The target is sporulation protein YqfC from Symbiobacteriaceae. Its site spans several strands and adjoining loops, mixing hydrophobic and charged side chains.

Target sequence: MQQRRRSLGERLVSLLELPGDAVLDVPRAVLIGSMELVVENHRGLLEYRPERVVLRLPDGTMTVDGADLRIGFLSPEQVVIRGRIDGLRQAPAEGGGA

Starting antibody Fv: VH: QVQLQESGPGLVKPSETLSLTCTVSGFSVRTNLWHWVRQAPGKGLEWLGVIEYSGWTAYNTPFTSRLTISVDTSKNQFSLKLSSVTAADTAVYYCAREEYESLDHWGQGTLVTVSS VL: EIVLTQSPDFQSVTPKEKVTITCRASQSVGDNLHWYQQKPDQSPKLLIKHASELESGIPSRFSGSGSGTDFTLTINSLEAEDAATYYCQQGLSLPLTFGQGTKLEIK

Computed backbone of the complex, before any changes:
């Protein structure tokens, strides 16, 4: 049997096989109809107005533009945004930028 | 199952700071939005502000200069400080949880009296 | 700021009667209008969410209707335990606002 001792590199590879929330640093957004957006792996709110919600992401921000936007549900893993969703955009974190 | 409980001094002197804490049980303060609402004796409900666990807040316009809401996720609590109080700040103070835009769980409320 | 105006301010009613309370918003709130019951010396309790959705555990004699600016809370066959103050609240925009309240008393 080749139960090799596991190096740091091999332990990191094993982490990559774990559920995505353990190692992924990538947001996931799912638009359900025109009125509900689910965003996973966010890092909280920056702006929350009826026409605009701005979320922190691991490597930047996500902006949701629309009307009558409200947070339906919020957890560290997931946010549900409801309202008329007109657009989504991501921006990387940049020095001096918002 | 979800329970909210306000705590803090019931008597505060004018010009001082009113400080309250809401302890959340059966649910994580890291989830949802958390509100403070107050009710002066014999009066209606007045929304004060909201916090989300990462630190985002919004305050009702009359209170923006005097109100601070904060969260302590390690204690599963969120708190209110209202500075420079007057008799007009005498009220029952409620903490509440928002889920899908309504306030579905409320604390029992705590009376804070502003008096010399 | 969205102002909510309730009517009536006060109503004295006999058990088993149908009670209607209205809430009018100063601008459209869509269906983002919620109703709360507050009994004396108690905290508010959510009854109806999003204009017409009955909260879990609330008796079916309570119902809500409306959208936009005009909303109604109905108690179909009032019970003595329904003596309370009722508030509407809009959740569309901050600041959250409440109606001034409607007090129901039992004759």
């Amino acid at each position: 049997m080749q139960q090799r001792r596991r190096s740091l590199g091999e332990r990191l590879v094993s982490l990559l096989e774990l559920p995505g929330d353990a190692v992924l640093d990538v947001p996931r957004a799912v638009l359900i109809g025109s009125m509900e957006l689910v965003v996973e792996n966010h890092r909280g709110l920056l702006e929350y107005r009826p026409e605009r919600v701005v979320l922190r992401l691991p490597d930047g921000t996500m902006t949701v533009d629309g009307a009558d936007l409200r947070i339906g549900f919020l957890s560290p893993e997931q946010v549900v945004i409801r309202g008329r969703i007109d657009g989504l955009r991501q921006a990387p974190a940049e020095g001096g930028g918002a | 199952q979800v329970q909210l409980q306000e705590s803090g001094p019931g008597l505060v002197k004018p010009s001082e700071t009113l400080s309250l804490t809401c302890t959340v049980s059966g649910f994580s303060v890291r989830t949802n939005l958390w509100h403070w609402v107050r009710q002066a004796p014999g009066k209606g409900l007045e929304w004060l502000g909201v916090i989300e666990y990462s630190g985002w807040t919004a305050y009702n316009t009359p209170f923006t200069s005097r109100l601070t809401i904060s969260v302590d996720t390690s204690k599963n609590q969120f708190s209110l400080k209202l500075s420079s109080v007057t008799a007009a700040d005498t009220a029952v103070y409620y903490c509440a949880r928002e889920e899908y835009e309504s306030l579905d769980h409320w604390g029992q409320g705590t009376l804070v009296t502003v008096s010399s | 700021e969205i102002v909510l105006t309730q009517s009536p301010d006060f109503q004295s009613v006999t058990p088993k009667e149908k009670v209607t309370i209205t809430c009018r918003a100063s601008q459209s709130v869509g269906d983002n209008l919620h109703w709360y019951q507050q009994k004396p010396d108690q905290s508010p309790k959510l009854l109806i969410k999003h204009a017409s959705e009955l909260e879990s555990g609330i008796p079916s004699r309570f119902s809500g209707s409306g959208s936009g600016t005009d909303f109604t809370l109905t108690i179909n066959s009032l019970e003595a335990e329904d003596a309370a103050t009722y508030y509407c609240q809009q959740g569309l925009s901050l600041p959250l606002t409440f109606g001034q309240g409607t007090k129901l008393e039992i004759k």

Binder residues are marked VH or VL, all others are the target's, and numbering is sequential along each chain. Every structure and outcome here is computed, not measured.

## Mutant 1: VH Trp56Phe

VH Trp56, in CDR-H2, rests against Leu45 and Tyr48. In the prediction, this swap seems to hurt binding badly. No reliable pose emerges, suggesting that the smaller ring cannot replace the indole. The starting design remains the current lead.

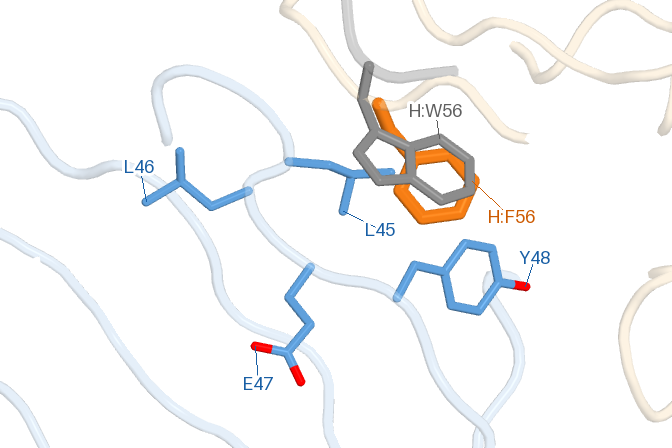
VH Trp56Phe overlaid on the earlier pose near Leu45 and Tyr48, with the old side chain gray, the new orange and target residues blue. These views use one predicted model apiece and draw its polar contacts as dashes; only those that persist from model to model count as bonds in the text.

## Mutant 2: VH Asn32Gly/Glu52Ser, VL Pro95Leu

VH Asn32 shares a backbone hydrogen bond with Leu74, VH Glu52 lies against Leu45 and Leu74, and VL Pro95 makes no lasting contact. Predicted binding is about the same as the current lead's, so nothing is kept.

The backbone bond survives, VH Ser52 only grazes the leucines, and VL Leu95 stays off the target. New contacts may offset the lost packing: VH Ser54 with Gly44, VH Trp56 with Glu47, and VL Leu94 with Tyr48.

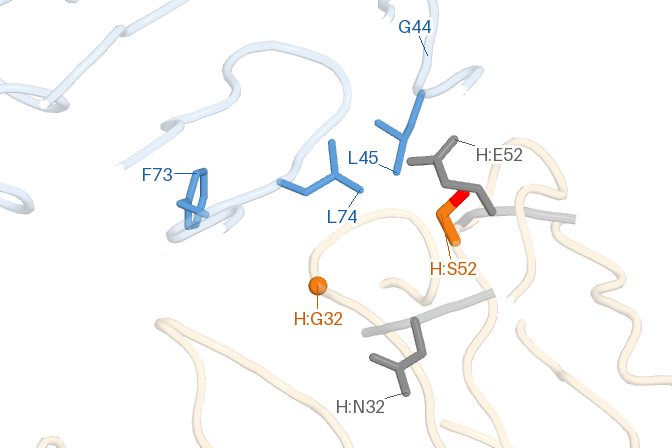
VH Asn32Gly/Glu52Ser with Gly44, Leu45, Phe73 and Leu74.

## Mutant 3: VH Asn32Gly/Glu52Ser/Trp56Phe

Together, the old residues touch Leu45, Tyr48 and Leu74. The computed change in binding is a large decrease, and the swaps are dropped. No dependable pose is found. VH Trp56Phe is the likeliest cause, since it does the same alone.

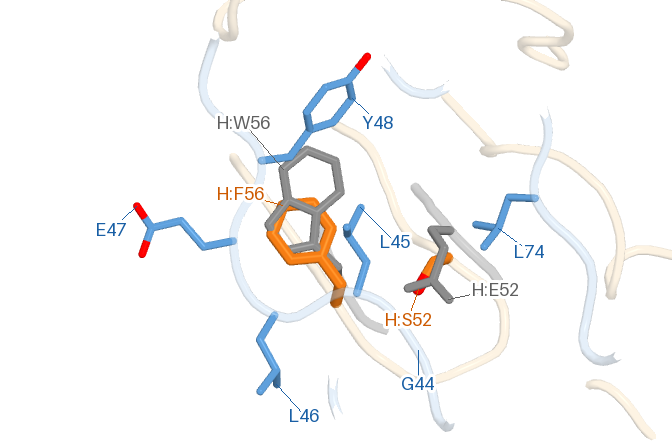
VH Glu52Ser/Trp56Phe with Leu45, Tyr48 and Leu74.

## Mutant 4: VH Arg30Ser

VH Arg30, in CDR-H1, leans on Pro76. The swap is predicted to enhance affinity and enters the current lead. Serine still touches Pro76, while VH Trp56 now also reaches Leu46. Shedding a long, charged side chain may let the loops settle closer.

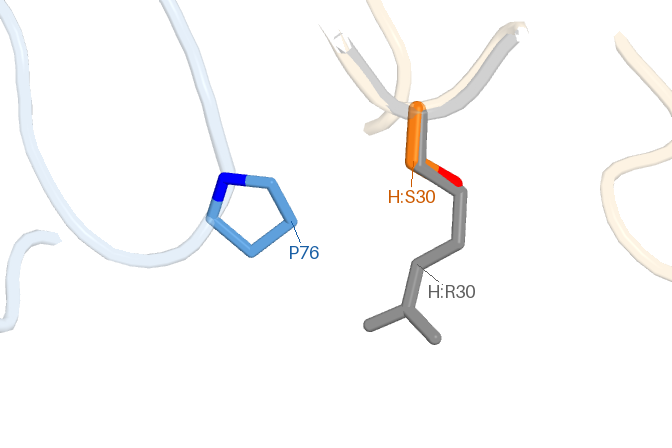
VH Arg30Ser beside Pro76, with the old binder overlaid on the new pose.

## Mutant 5: VL Asn32Asp

VL Asn32, in CDR-L1, only brushes Arg70. The mutant is modelled to bind more tightly and becomes the current lead. Aspartate forms a salt bridge with Arg70, probably helping by adding a complementary charge in nearly the same shape.

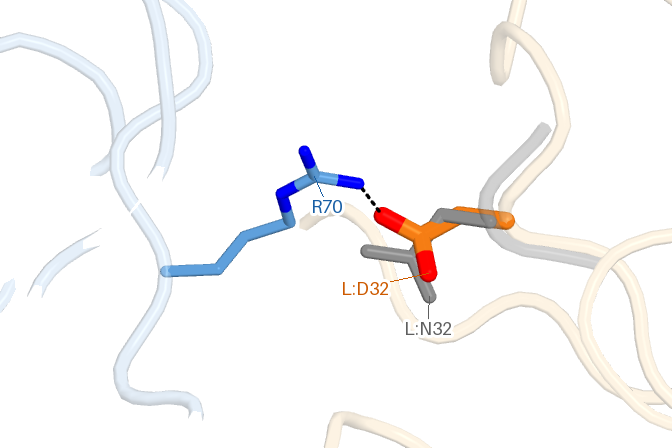
VL Asn32Asp beside Arg70.

## Mutant 6: VL Leu92Ser

VL Leu92, in CDR-L3, sits against Asp68 and Arg70. As modelled, the swap seems to hurt binding severely and is discarded. Serine loses both contacts and merely skims Pro50. It is probably too short to cover the same surface.

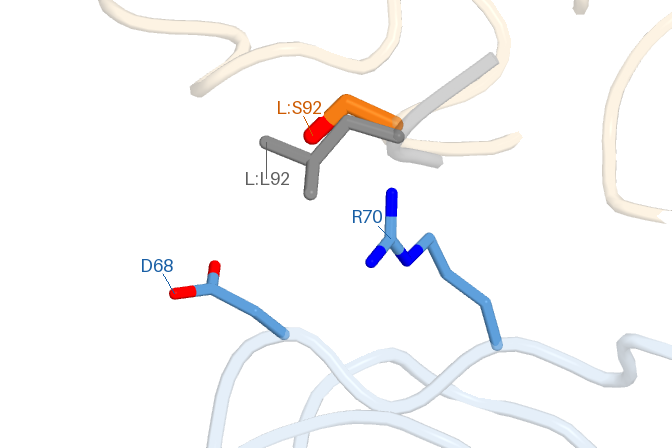
VL Leu92Ser with Asp68 and Arg70.

## Mutant 7: VL Leu92Lys

Lysine now replaces the same leucine beside Asp68 and Arg70. This is a weaker predicted binder than the current lead, which stands.

Lysine makes a salt bridge with Asp68, its backbone hydrogen-bonds to Arg70, and VH Glu101 also pairs with Arg70. However, VH Leu33 leaves Ile71, and VH Tyr100 loses its backbone bond to Gly72 and its Phe73 contact. The new charge pairs may come at the expense of fit along that strand.

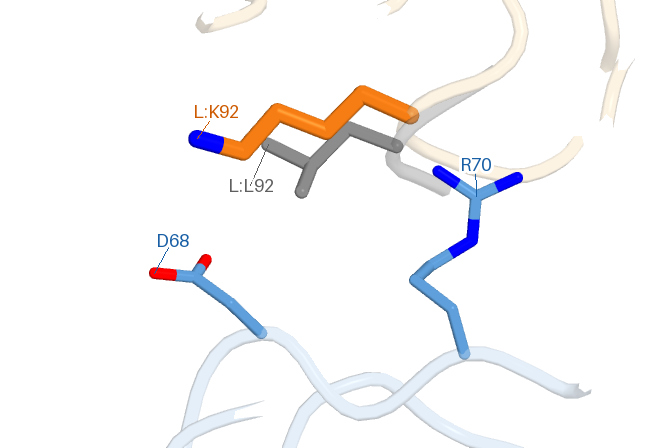
VL Leu92Lys with Asp68 and Arg70.

## Mutant 8: VL Ser52Thr/Leu92Ser/Leu94Trp

VL Ser52 has no stable contact, VL Leu92 meets Asp68 and Arg70, and VL Leu94 grazes Tyr48. Computed binding shows essentially no change, and the current lead stays.

VL Trp94 lies against Tyr48 and hydrogen-bonds to its backbone, while the other two new residues make little or no contact. VH Tyr53 bonds to the Gly44 backbone and VH Glu101 pairs with Arg70, but VH Leu33 and VH Tyr100 lose the same contacts as in mutant 7. The tryptophan may compensate for VL Ser92, though this mutant cannot separate the effects.

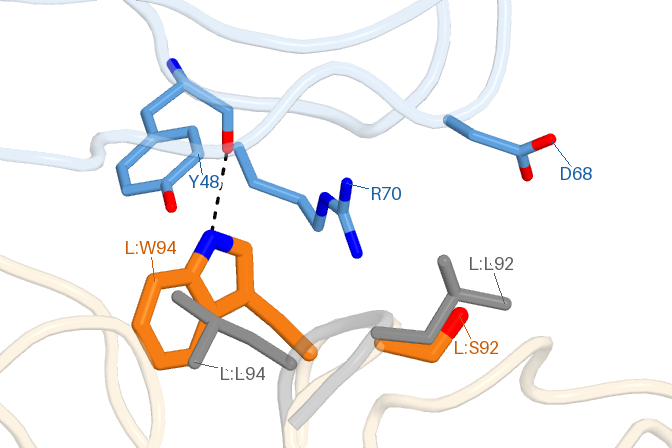
VL Leu92Ser/Leu94Trp with Tyr48, Asp68 and Arg70.

## Mutant 9: VL Leu94Trp

VL Leu94, just within reach of Tyr48, now changes alone. The swap is predicted to be affinity-neutral and is not retained. Tryptophan again gains packing and a hydrogen bond at Tyr48, but VH Leu33 loses Ile71, which may cancel the benefit.

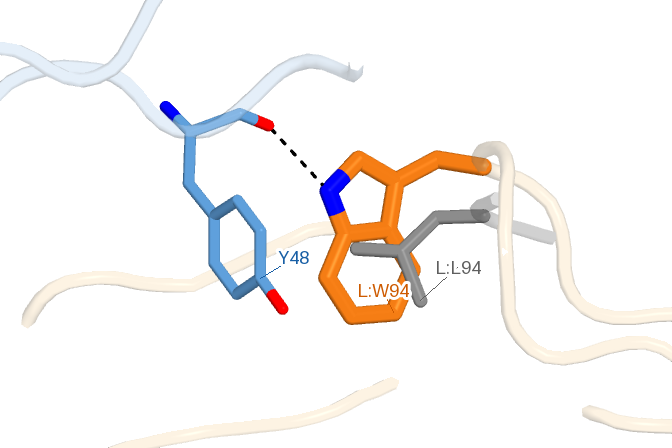
VL Leu94Trp beside Tyr48.

## Mutant 10: VH Asn32Gly/Glu99Tyr, VL Leu94Trp

VH Asn32 bonds to the Leu74 backbone, VH Glu99 in CDR-H3 hardly reaches Arg5 and Gly72, and VL Leu94 brushes Tyr48. The mutant is expected to bind more tightly, and all three swaps join the current lead.

VH Tyr99 settles against Phe73, VH Gly32 keeps the backbone bond, and VL Trp94 engages Tyr48 as before. VH Glu98 regains a salt bridge, and VL Gly91 a hydrogen bond, to Arg70. VH Glu101 meets Gly72, while VH Tyr100 leaves Arg82. Aromatic packing at Phe73 is a plausible contributor, but no mutant isolates it.

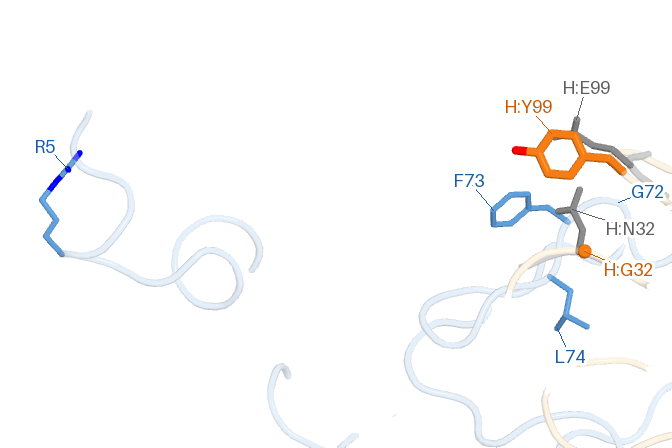
VH Asn32Gly/Glu99Tyr with Arg5, Gly72, Phe73 and Leu74.

## Mutant 11: VH Trp56Met

VH Trp56 now covers Leu45, Leu46 and Tyr48. The swap seems to hurt predicted binding greatly and is dropped. Methionine keeps Leu45 and Tyr48 but misses Leu46, and VH Glu101 loses Gly72, though VH Tyr53 gains a bond to the Gly44 backbone. As with phenylalanine, hydrophobicity without the broad indole appears insufficient.

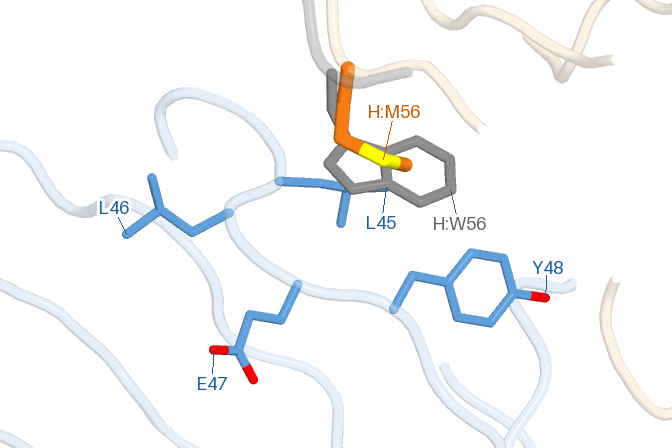
VH Trp56Met with Leu45, Leu46 and Tyr48.

## Mutant 12: VH Ser54Phe

VH Ser54, in CDR-H2, hydrogen-bonds to the Leu45 backbone. The mutant is a far weaker predicted binder than the current lead and is set aside. It yields no trustworthy pose. Phenylalanine lacks the hydroxyl and probably crowds the target loop.

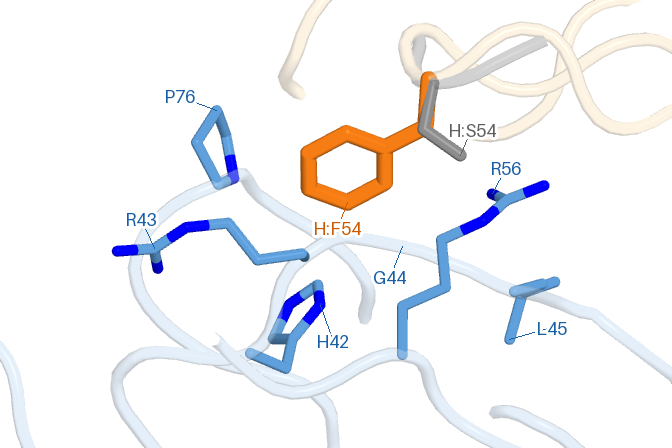
VH Ser54Phe overlaid on the earlier pose near Arg43, Gly44 and Leu45.

## Mutant 13: VH Ser30Val

VH Ser30 touches Pro76. Computed binding decreases, so serine stays. Valine keeps that contact, but VH Trp56 loses Leu46. Arginine here also leaves Leu46 uncovered, so a small residue may help indirectly by letting the tryptophan seat fully.

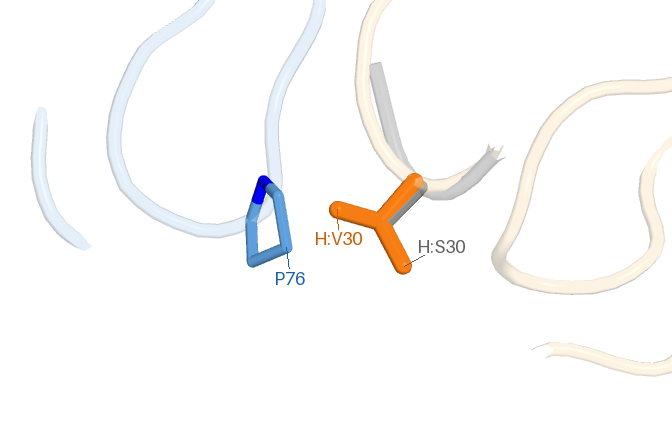
VH Ser30Val beside Pro76.

## Mutant 14: VH Ser54Asn

Asparagine replaces the serine bonded to the Leu45 backbone. The swap is predicted to reduce affinity and is not kept. Asparagine bonds to the Arg43 backbone instead and touches Gly44, while VH Tyr53 loses His42. Even a modestly larger polar group seems to fit this loop less well.

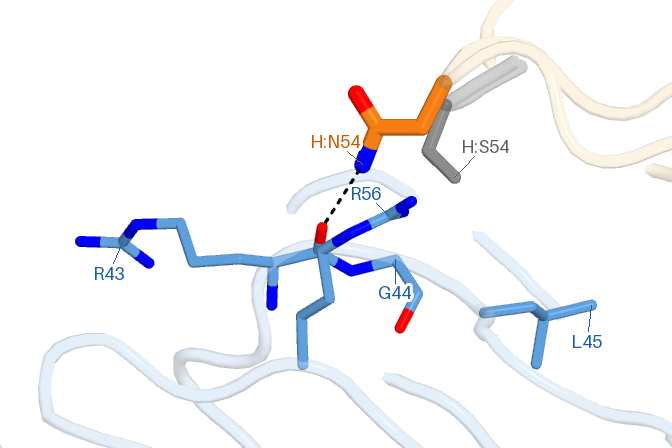
VH Ser54Asn with Arg43, Gly44 and Leu45.

## Mutant 15: VH Thr31Leu/Trp56Ala/Tyr99Met

VH Thr31 contacts Phe73 and Ser75, VH Trp56 covers Leu45, Leu46 and Tyr48, and VH Tyr99 meets Phe73. The mutant is modelled to bind far less tightly, leaving the current lead unchanged. No credible pose results. Losing the indole may be enough to explain this, though the other swaps could contribute.

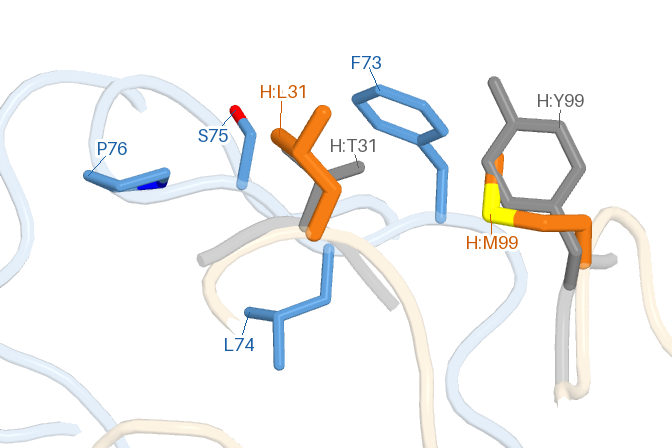
VH Thr31Leu/Tyr99Met with Phe73, Leu74, Ser75 and Pro76.

## Mutant 16: VH Glu52Ser

VH Glu52, in CDR-H2, lies across Leu45 and Leu74. In the prediction, the swap seems to hurt binding sharply and is discarded.

Serine scarcely reaches either leucine, VH Tyr53 loses His42, and VH Glu98 and VL Gly91 lose their bonds to Arg70. Glutamate's length may brace this pose. Mutant 2 tolerates the same swap among different residues, so the cost apparently depends on context.

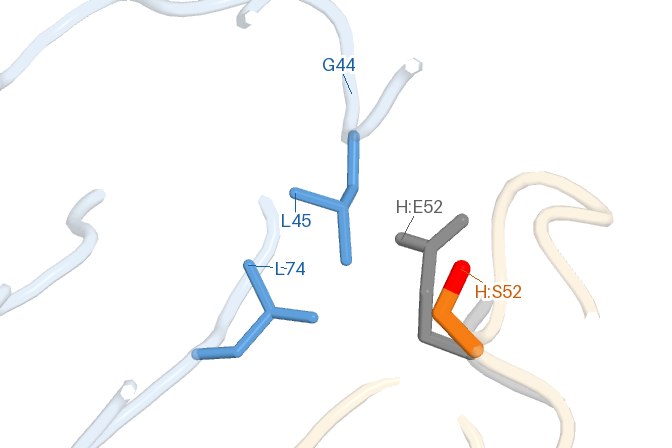
VH Glu52Ser with Gly44, Leu45 and Leu74.

## Final design and target preferences

The best design is mutant 10, carrying VH Arg30Ser/Asn32Gly/Glu99Tyr and VL Asn32Asp/Leu94Trp. It is predicted to bind far better than the start, with a confidently modelled interface.

Final sequence: VH: QVQLQESGPGLVKPSETLSLTCTVSGFSVSTGLWHWVRQAPGKGLEWLGVIEYSGWTAYNTPFTSRLTISVDTSKNQFSLKLSSVTAADTAVYYCAREYYESLDHWGQGTLVTVSS VL: EIVLTQSPDFQSVTPKEKVTITCRASQSVGDDLHWYQQKPDQSPKLLIKHASELESGIPSRFSGSGSGTDFTLTINSLEAEDAATYYCQQGLSWPLTFGQGTKLEIK

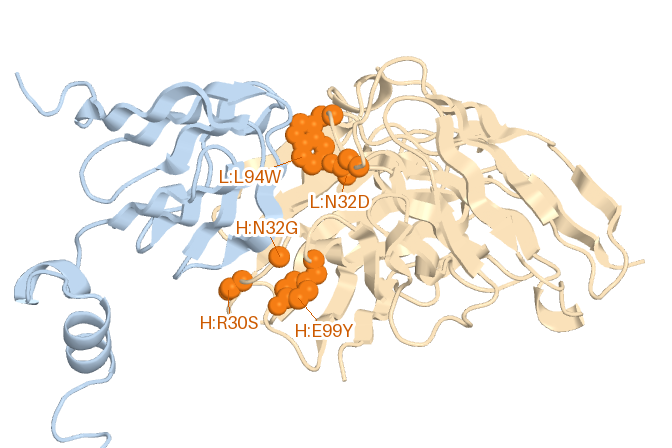
The final complex, with the target pale blue, the binder pale orange and side chains changed from the start as orange spheres.

The predictions favor a CDR-H2 closely fitted around Leu45, with tryptophan at VH 56, a small hydroxyl at VH 54 and, in this design, glutamate's reach at VH 52. Beside Pro76, they prefer serine at VH 30 to arginine or valine.

They also favor acidic partners for the target's arginines: VL Asp32 and VH Glu98 at Arg70, and VH Glu101 at Arg82. Backbone bonds from VH Gly32 and VH Tyr100 hold Leu74 and Gly72, and leucine suits VL 92 beside Asp68. Aromatics at VH 99 and VL 94, facing Phe73 and Tyr48, show a gain only as a set with VH Gly32.

The predictions argue against shrinking VH Trp56, enlarging VH Ser54, making VL Leu92 polar on its own, or adding a salt bridge at the cost of contacts along Ile71 to Phe73.